Q: The target is a DUF922 domain-containing protein from Flavobacteriaceae.

Target sequence: MNLYIKTILLFVTISCSVYSQEKVIIWGTKILEPESFKASLNKYSKYDANSHLKIKSKFTFDRYFLHSKIVAEFNMSKSRVKGRPSEYLIKHEQIHFDITEYHARLFRKELSTYKFESFSKIRSTMRMLKRKYFKLSKKMHAEYDADTNHSINEEIQKEWNTKAKFLLEQVSDFSNPNVSLDLSYLK

Starting binder sequence: EDPFLKAMDKYDDVEDAAEELIADTKEFLKVADFTIEAVFYGRITKEQFKEARKYLDELFEDLEKQSKELRELYKKFMDYLEEQFKKAQ

Predicted complex (target, then binder):
Amino acid sequence: MNLYIKTILLFVTISCSVYSQEKVIIWGTKILEPESFKASLNKYSKYDANSHLKIKSKFTFDRYFLHSKIVAEFNMSKSRVKGRPSEYLIKHEQIHFDITEYHARLFRKELSTYKFESFSKIRSTMRMLKRKYFKLSKKMHAEYDADTNHSINEEIQKEWNTKAKFLLEQVSDFSNPNVSLDLSYLK
Amino acid sequence: EDPFLKAMDKYDDVEDAAEELIADTKEFLKVADFTIEAVFYGRITKEQFKEARKYLDELFEDLEKQSKELRELYKKFMDYLEEQFKKAQ
């Protein structure tokens, strides 16, 4: 059997996983509920809830097209509550999830106009961008908790509820988790 | 803040870096295997081989960098865990 192997080797990418993520919630598919938090916090913990939030990305490559999917992900099995969480506490955690989505949208935005150096640098660049926006999200999560005194300051909580909504609206053009790029310029 | 949550966060960094290293290692193996088949059963030009070699070399260098980063994250995690263990003594 004879095969022609031109430059196609450089365009082969990872096949996407077909596994169901029963233990995760993708932002936009479901609002957080008390039942979303499957783990517990120690009774001596200063905090009543902790959300495990990540920006996840994966991509495939079809000839010169990069097809990526970037999501904000809530991990149910790693997210924790102390006892029975109030509706107010769950809404506070929902703003954390909204903050993660905001940064996922910023990642999609930068990616949508990104100029890659080479095909061999695509994987490391995607990793760098994910880490960049996850780090920025961590800074905003810390600011949010500091401002609200971890949900205790209800007046500031209302301000952050409004702010998170505004931030998401400012980047609503990037709410689609899929970003496709024509990379034919790399030839 | 909460030492348990901080330890778990540091471990999450280790886990994420390890998963990224695994994914890139699988890509390296896939492309290497495909390149071998091209050399022996395909019609590969000198230029195509040079591009395949460059890709594989650069990906391997990235694996080395990722391995170093993973070790640094592991050290940060373990140093913190040890600190908490000593406080519990």

A: Every structure and binding outcome here comes from computation rather than experiment.

Q: The first trial changes Asp2 to Leu and Phe4 to Tyr. In the binder's opening loop, Asp2 hydrogen-bonds to target Ser45 and rests against Tyr47, while Phe4, in helix 1, lies against target Arg80. Does this tend to improve or spoil binding?

A: It tends to spoil predicted binding badly, and no reliable pose emerges. Leucine cannot make aspartate's hydrogen bond, which may matter, but either replacement could be responsible.

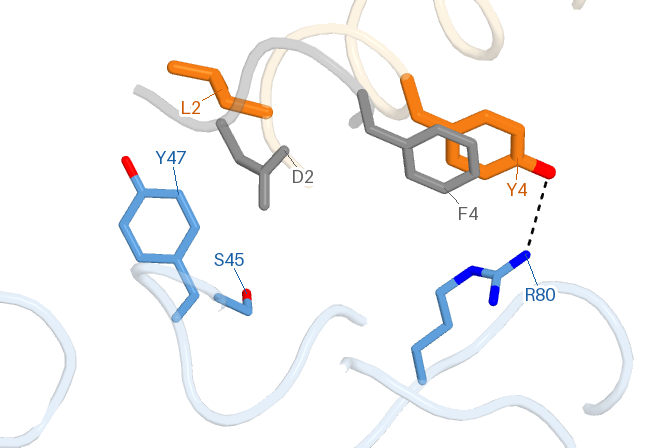
Asp2 to Leu and Phe4 to Tyr near target Ser45, Tyr47 and Arg80, with old side chains gray, new ones orange and target residues blue. These views use one predicted model apiece and draw its polar contacts as dashes; the description keeps to bonds found in a majority of the models.

Q: Next come Asp2 to Asn and, in helix 1, Asp9 to Gln, where Asp9 forms a salt bridge with target Lys138. Tell me plainly whether this helps or harms.

A: It harms predicted binding greatly. The pose shifts, and Gln9 only grazes target Lys138, though Asn2 keeps the old contacts. Losing two negative charges against a basic surface may be the cause.

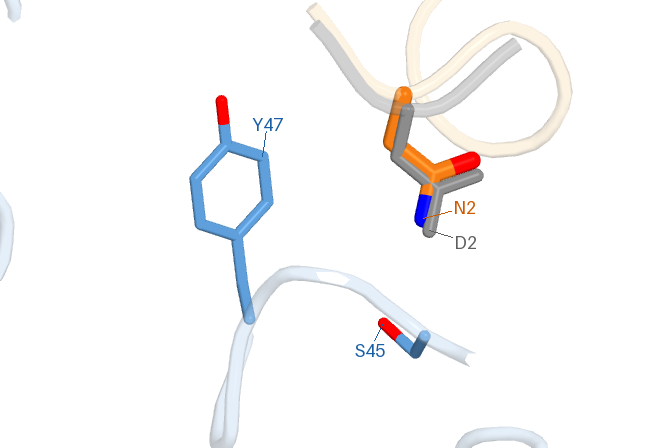
Asp2 to Asn beside target Ser45 and Tyr47.

Q: In helix 1, Glu15 pairs with target Lys78, and Ala23 brushes target Arg123. Would Glu15 to Asp with Ala23 to Glu hurt the binder's grip?

A: No, predicted binding holds steady. In a shifted pose, Asp15 still reaches target Lys78, so the shorter acid seems sufficient. Glu23 finds no lasting partner.

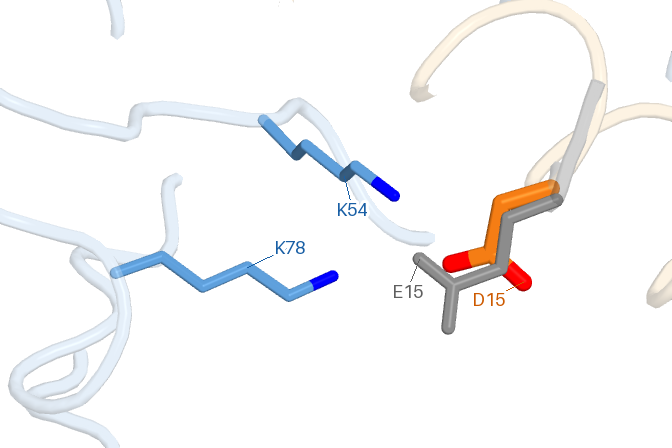
Glu15 to Asp with target Lys54 and Lys78.

Q: What about Glu20 to Asp and Lys30 to Arg, both in helix 1? Glu20 lies against target Arg127 and forms salt bridges with Lys130 and Arg131, while Lys30 has no stable contact.

A: The pair tends to improve predicted binding, and this variant becomes the parent sequence, the best so far, on which further trials build. The pose shifts, yet Asp20 keeps the same partners and Arg30 has none. The contacts do not explain the gain.

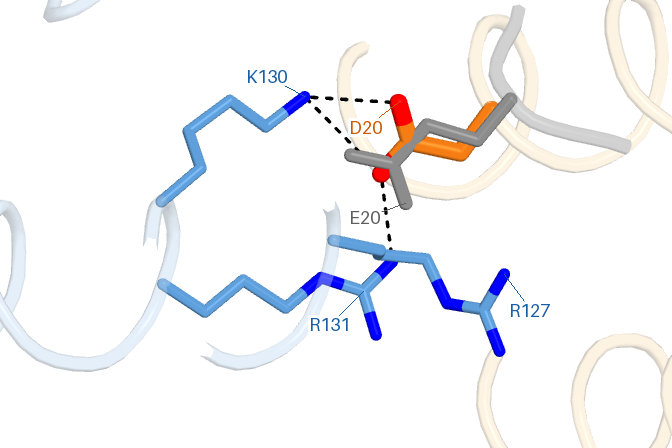
Glu20 to Asp among target Arg127, Lys130 and Arg131.

Q: Glu1, in the opening loop, skims target Lys46 and Tyr47, and Asp9 pairs with target Lys138. Do Glu1 to Asp and Asp9 to Ser help or harm?

A: Neither, really, in the prediction, so the parent sequence stays. The pose moves, Asp1 gains a backbone hydrogen bond with target Tyr47, and Ser9 loses contact. Either the Lys138 bridge is dispensable or the new bond offsets it.

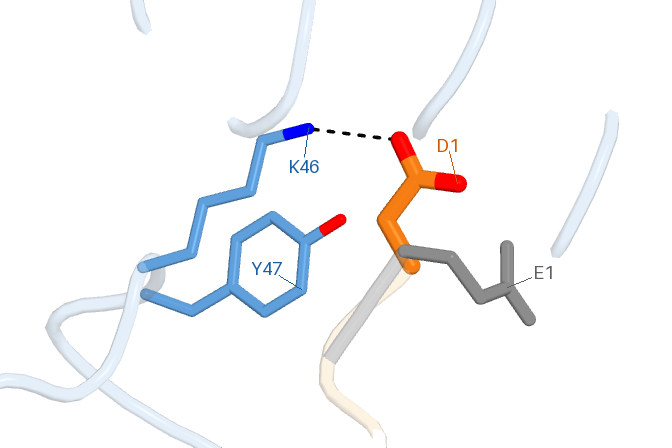
Glu1 to Asp near target Lys46 and Tyr47, with the old binder laid onto the new pose.

Q: Take Glu1 to Arg, Asp9 to Gln, Glu27 to Trp and Asp62 to His. Glu27, in helix 1, rests on target Arg123, and Asp62, in helix 2, pairs with target Arg127. Would this variant hurt the grip?

A: Yes, it is predicted to weaken binding severely, with no dependable pose. Removing four acids probably suits this basic surface poorly, though no single replacement can be blamed.

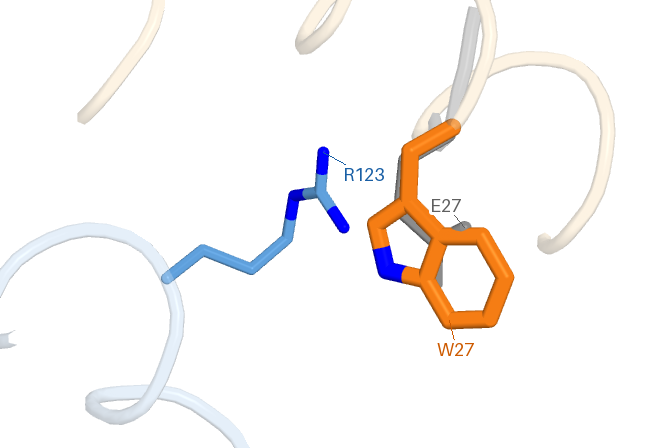
Glu27 to Trp by target Arg123, with the variant laid onto the parent's pose.

Q: Does Glu1 to Asp with Asp62 to Arg, at the salt bridge to target Arg127, improve or spoil binding?

A: It spoils predicted binding badly, leaving no trustworthy pose. Asp1 is tolerated alongside Ser9, so suspicion falls on Arg62, which would put a positive charge opposite target Arg127.

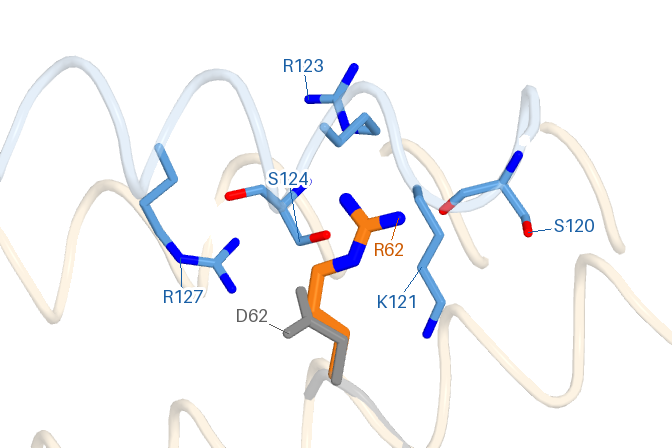
Asp62 to Arg near target Ser120, Lys121, Arg123, Ser124 and Arg127, with the variant laid onto the parent's pose.

Q: Now consider Glu1 to Gly, Leu5 to Ala, Asp12 to Ser and Asp20 to Ser. In helix 1, Leu5 nestles against target Leu41, Tyr47 and Asn50, Asp12 hydrogen-bonds to target His52, and Asp20 sits in the basic cluster around target Lys130. Help or harm?

A: Harm, by the prediction. Gly1 and Ala5 make no lasting contact, and Ser20 keeps only a hydrogen bond to target Lys130. In the shifted pose, Ser12 reaches target Lys54, Phe134 and Lys138, but binder Phe4 leaves target Arg80 and binder Asp16 leaves target Lys54. New hydrogen bonds apparently cannot repay the lost packing and salt bridges.

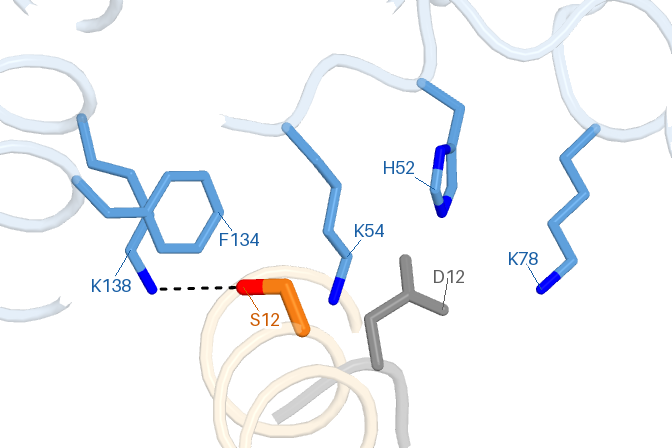
Asp12 to Ser with target His52, Lys54, Lys78, Phe134 and Lys138.

Q: Would Glu27 to Asp and Asp62 to Lys, which face target Arg123 and Arg127 respectively, hurt the grip?

A: Yes, predicted binding falls sharply, and no pose is convincing. Asp27 keeps its charge while Lys62 reverses it, so repulsion from target Arg127 is the likelier cause.

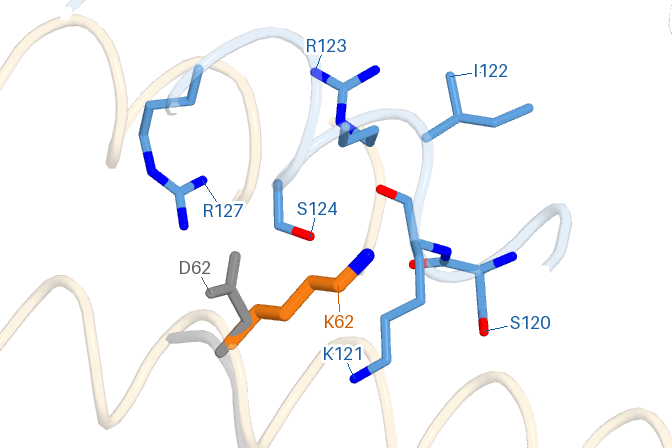
Asp62 to Lys near target Ser120 through Ser124 and Arg127, with the variant laid onto the parent's pose.

Q: How do Asp2 to Arg and Asp9 to Ala affect binding? The old residues touch target Ser45 and Tyr47, and target Lys138, respectively.

A: They tend to spoil it in the prediction. The pose shifts, Arg2 still leans on target Tyr47 but loses the bond to Ser45, and Ala9 loses contact. Since Ser9 is tolerated in another variant, position 2 may matter more.

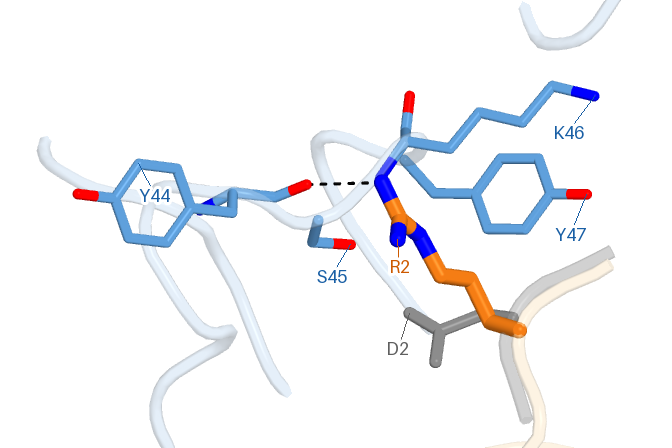
Asp2 to Arg beside target Tyr44, Ser45, Lys46 and Tyr47.

Q: Phe4 lies on target Arg80, and Asp16, in helix 1, packs and pairs with target Lys54. Tell me whether Phe4 to Met with Asp16 to Ser helps or harms.

A: It harms predicted binding. In a shifted pose, Met4 hardly reaches target Arg80, though binder Met8 settles there, and Ser16 only brushes target Lys54 and Lys130. Losing the salt bridge, the flat ring against arginine, or both could explain it.

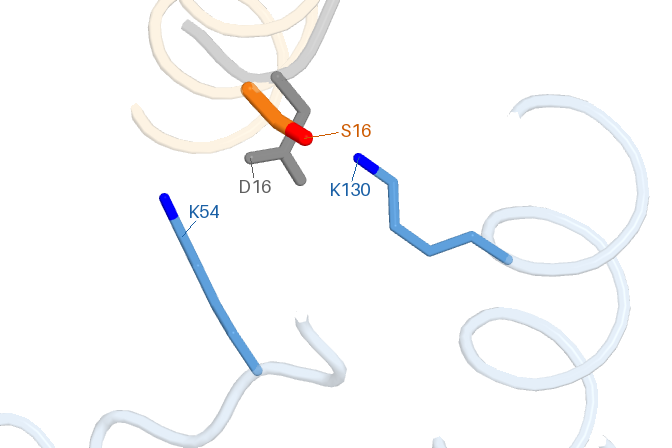
Asp16 to Ser near target Lys54 and Lys130.

Q: Next are Met8 to Glu, Ala17 to Val, Glu27 to Phe and Tyr55 to Phe. In helix 1, Met8 grazes target Arg80, Ala17 grazes target Arg131, and Glu27 rests on target Arg123. Tyr55, in helix 2, lies against target Ser120. Would this hurt the grip?

A: No, predicted binding holds about level, and the parent sequence stays. Glu8 forms a salt bridge with target Arg80, while Val17 still only grazes Arg131. Phe27 packs against target Val12 and Arg123, and Phe55 against target Ile5, Phe119 and Ser120. Binder Asp16 loses its packing on target Lys54, but it is unclear why so many new contacts bring no gain.

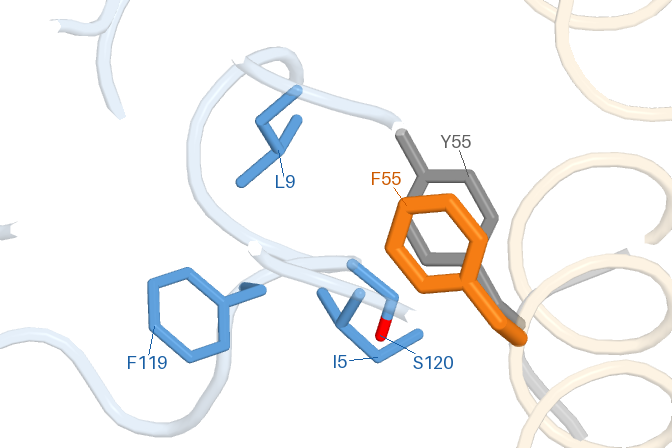
Tyr55 to Phe with target Ile5, Leu9, Phe119 and Ser120, the old binder laid onto the new pose.

Q: Consider Asp2 to Asn, Asp9 to Lys, Glu15 to Ala and Glu27 to Asn, whose old side chains meet target Ser45 and Tyr47, Lys138, Lys78 and Arg123 in turn. Do they improve or spoil binding?

A: They spoil predicted binding severely, and no reliable pose remains. Four acids disappear and Lys9 would face target Lys138, so a charge mismatch is plausible.

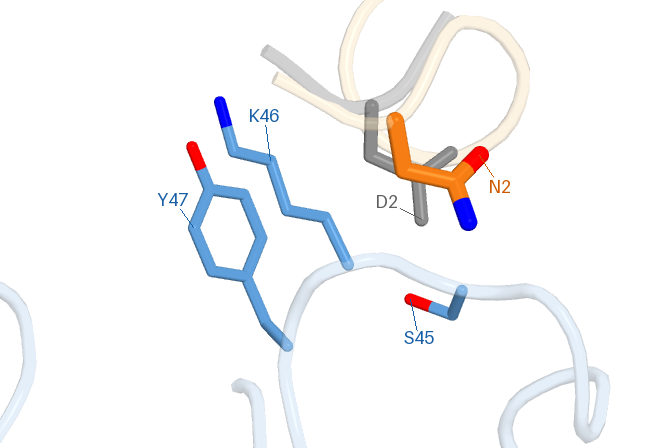
Asp2 to Asn by target Ser45, Lys46 and Tyr47, with the variant laid onto the parent's pose.

Q: Suppose Met8 to Glu, Glu27 to Phe and Tyr55 to Phe come with Phe34 to Glu. Phe34, in helix 1, has no stable target contact. Does that help or harm?

A: It helps predicted binding, and this becomes the parent sequence. The pose shifts, with Glu8 bridging to target Arg80, Phe27 against target Val12, Phe61 and Arg123, and Phe55 against target Phe119 and Ser120. Glu34 just skims target Phe11 and Val12. The rings probably suit these hydrophobic patches. Yet the same Glu8, Phe27 and Phe55 give no gain alongside Val17, so adding Glu34 or keeping Ala17 may tip the balance.

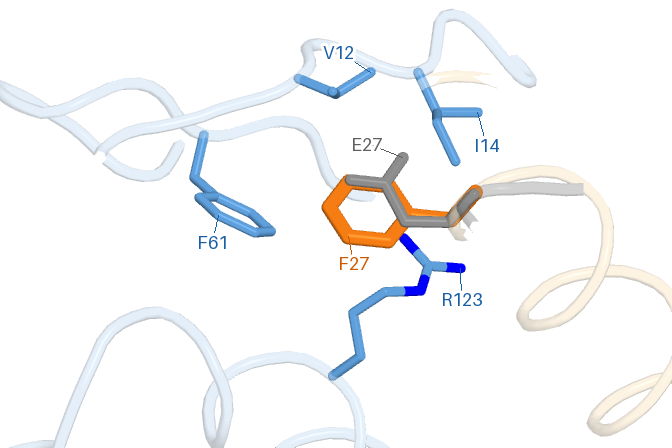
Glu27 to Phe with target Val12, Ile14, Phe61 and Arg123, the old binder laid onto the new pose.

Q: Arg30 now rests on target Val12, and Gln48, in helix 2, on target Ile8. Would Arg30 to Lys with Gln48 to Glu hurt the grip?

A: No, predicted binding holds steady, and the parent sequence is kept. Both positions lose their contacts, which suggests these contribute little.

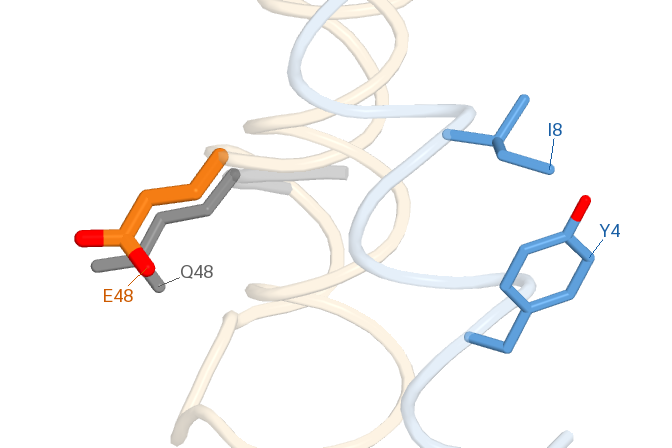
Gln48 to Glu near target Tyr4 and Ile8.

Q: Glu1 brushes target Tyr47, and Asp20 lies against target Arg127 while pairing with Lys130 and Arg131. Do Glu1 to Ala and Asp20 to Asn improve or spoil binding?

A: They tend to spoil predicted binding. Ala1 still brushes target Tyr47, and Asn20 stays against Arg127 but loses the salt bridges. Binder Asp16 switches from target Lys54 to Lys130. Asparagine is close to aspartate in shape, so the missing charge is the likely cause.

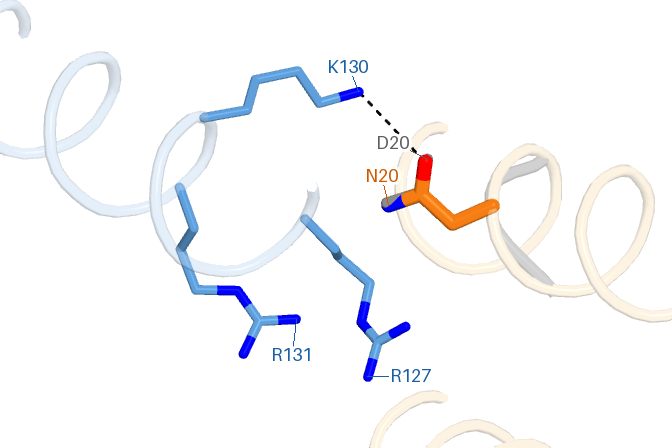
Asp20 to Asn among target Arg127, Lys130 and Arg131.

Q: Which design is best overall?

A: The one carrying Met8 to Glu, Glu20 to Asp, Glu27 to Phe, Lys30 to Arg, Phe34 to Glu and Tyr55 to Phe. It is predicted to bind far better than the start, with a confidently modelled interface.

Final sequence: EDPFLKAEDKYDDVEDAAEDLIADTKFFLRVADETIEAVFYGRITKEQFKEARKFLDELFEDLEKQSKELRELYKKFMDYLEEQFKKAQ

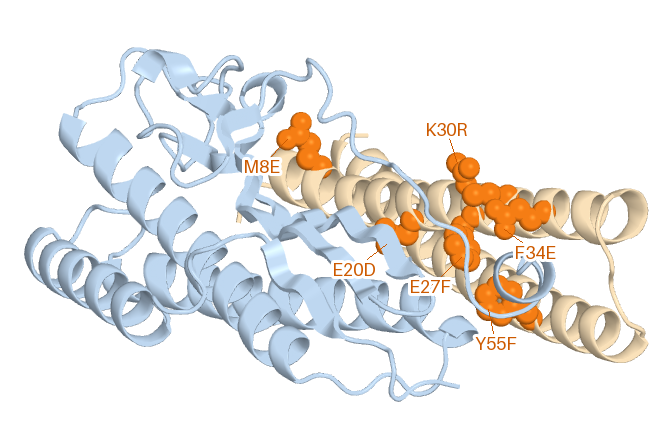
The whole final complex, target pale blue and binder pale orange, with side chains that differ from the start as orange spheres.

Q: What does this target want from a binder?

A: The predictions favor an acidic face against its lysines and arginines. The strongest cases are binder Asp62, opposite target Arg127, and Asp20, opposite target Lys130 and Arg131. Binder Glu8, Asp12, Asp13, Glu15, Asp16, Asp24 and Glu69 extend that charge pairing.

They also favor keeping binder Asp2 at target Ser45, Phe4 on target Arg80, and Leu5 against target Leu41 and Tyr47. Phenylalanines at binder positions 27 and 55 cover the hydrophobic patches at target Val12, Phe61 and Phe119 in the best design. Binder positions 1, 30 and 48 look more forgiving.

The predictions disfavor a positive charge at binder position 62, a neutral residue at 20, and removing several acids at once. Every trial combines replacements, so each preference for a single position remains an inference.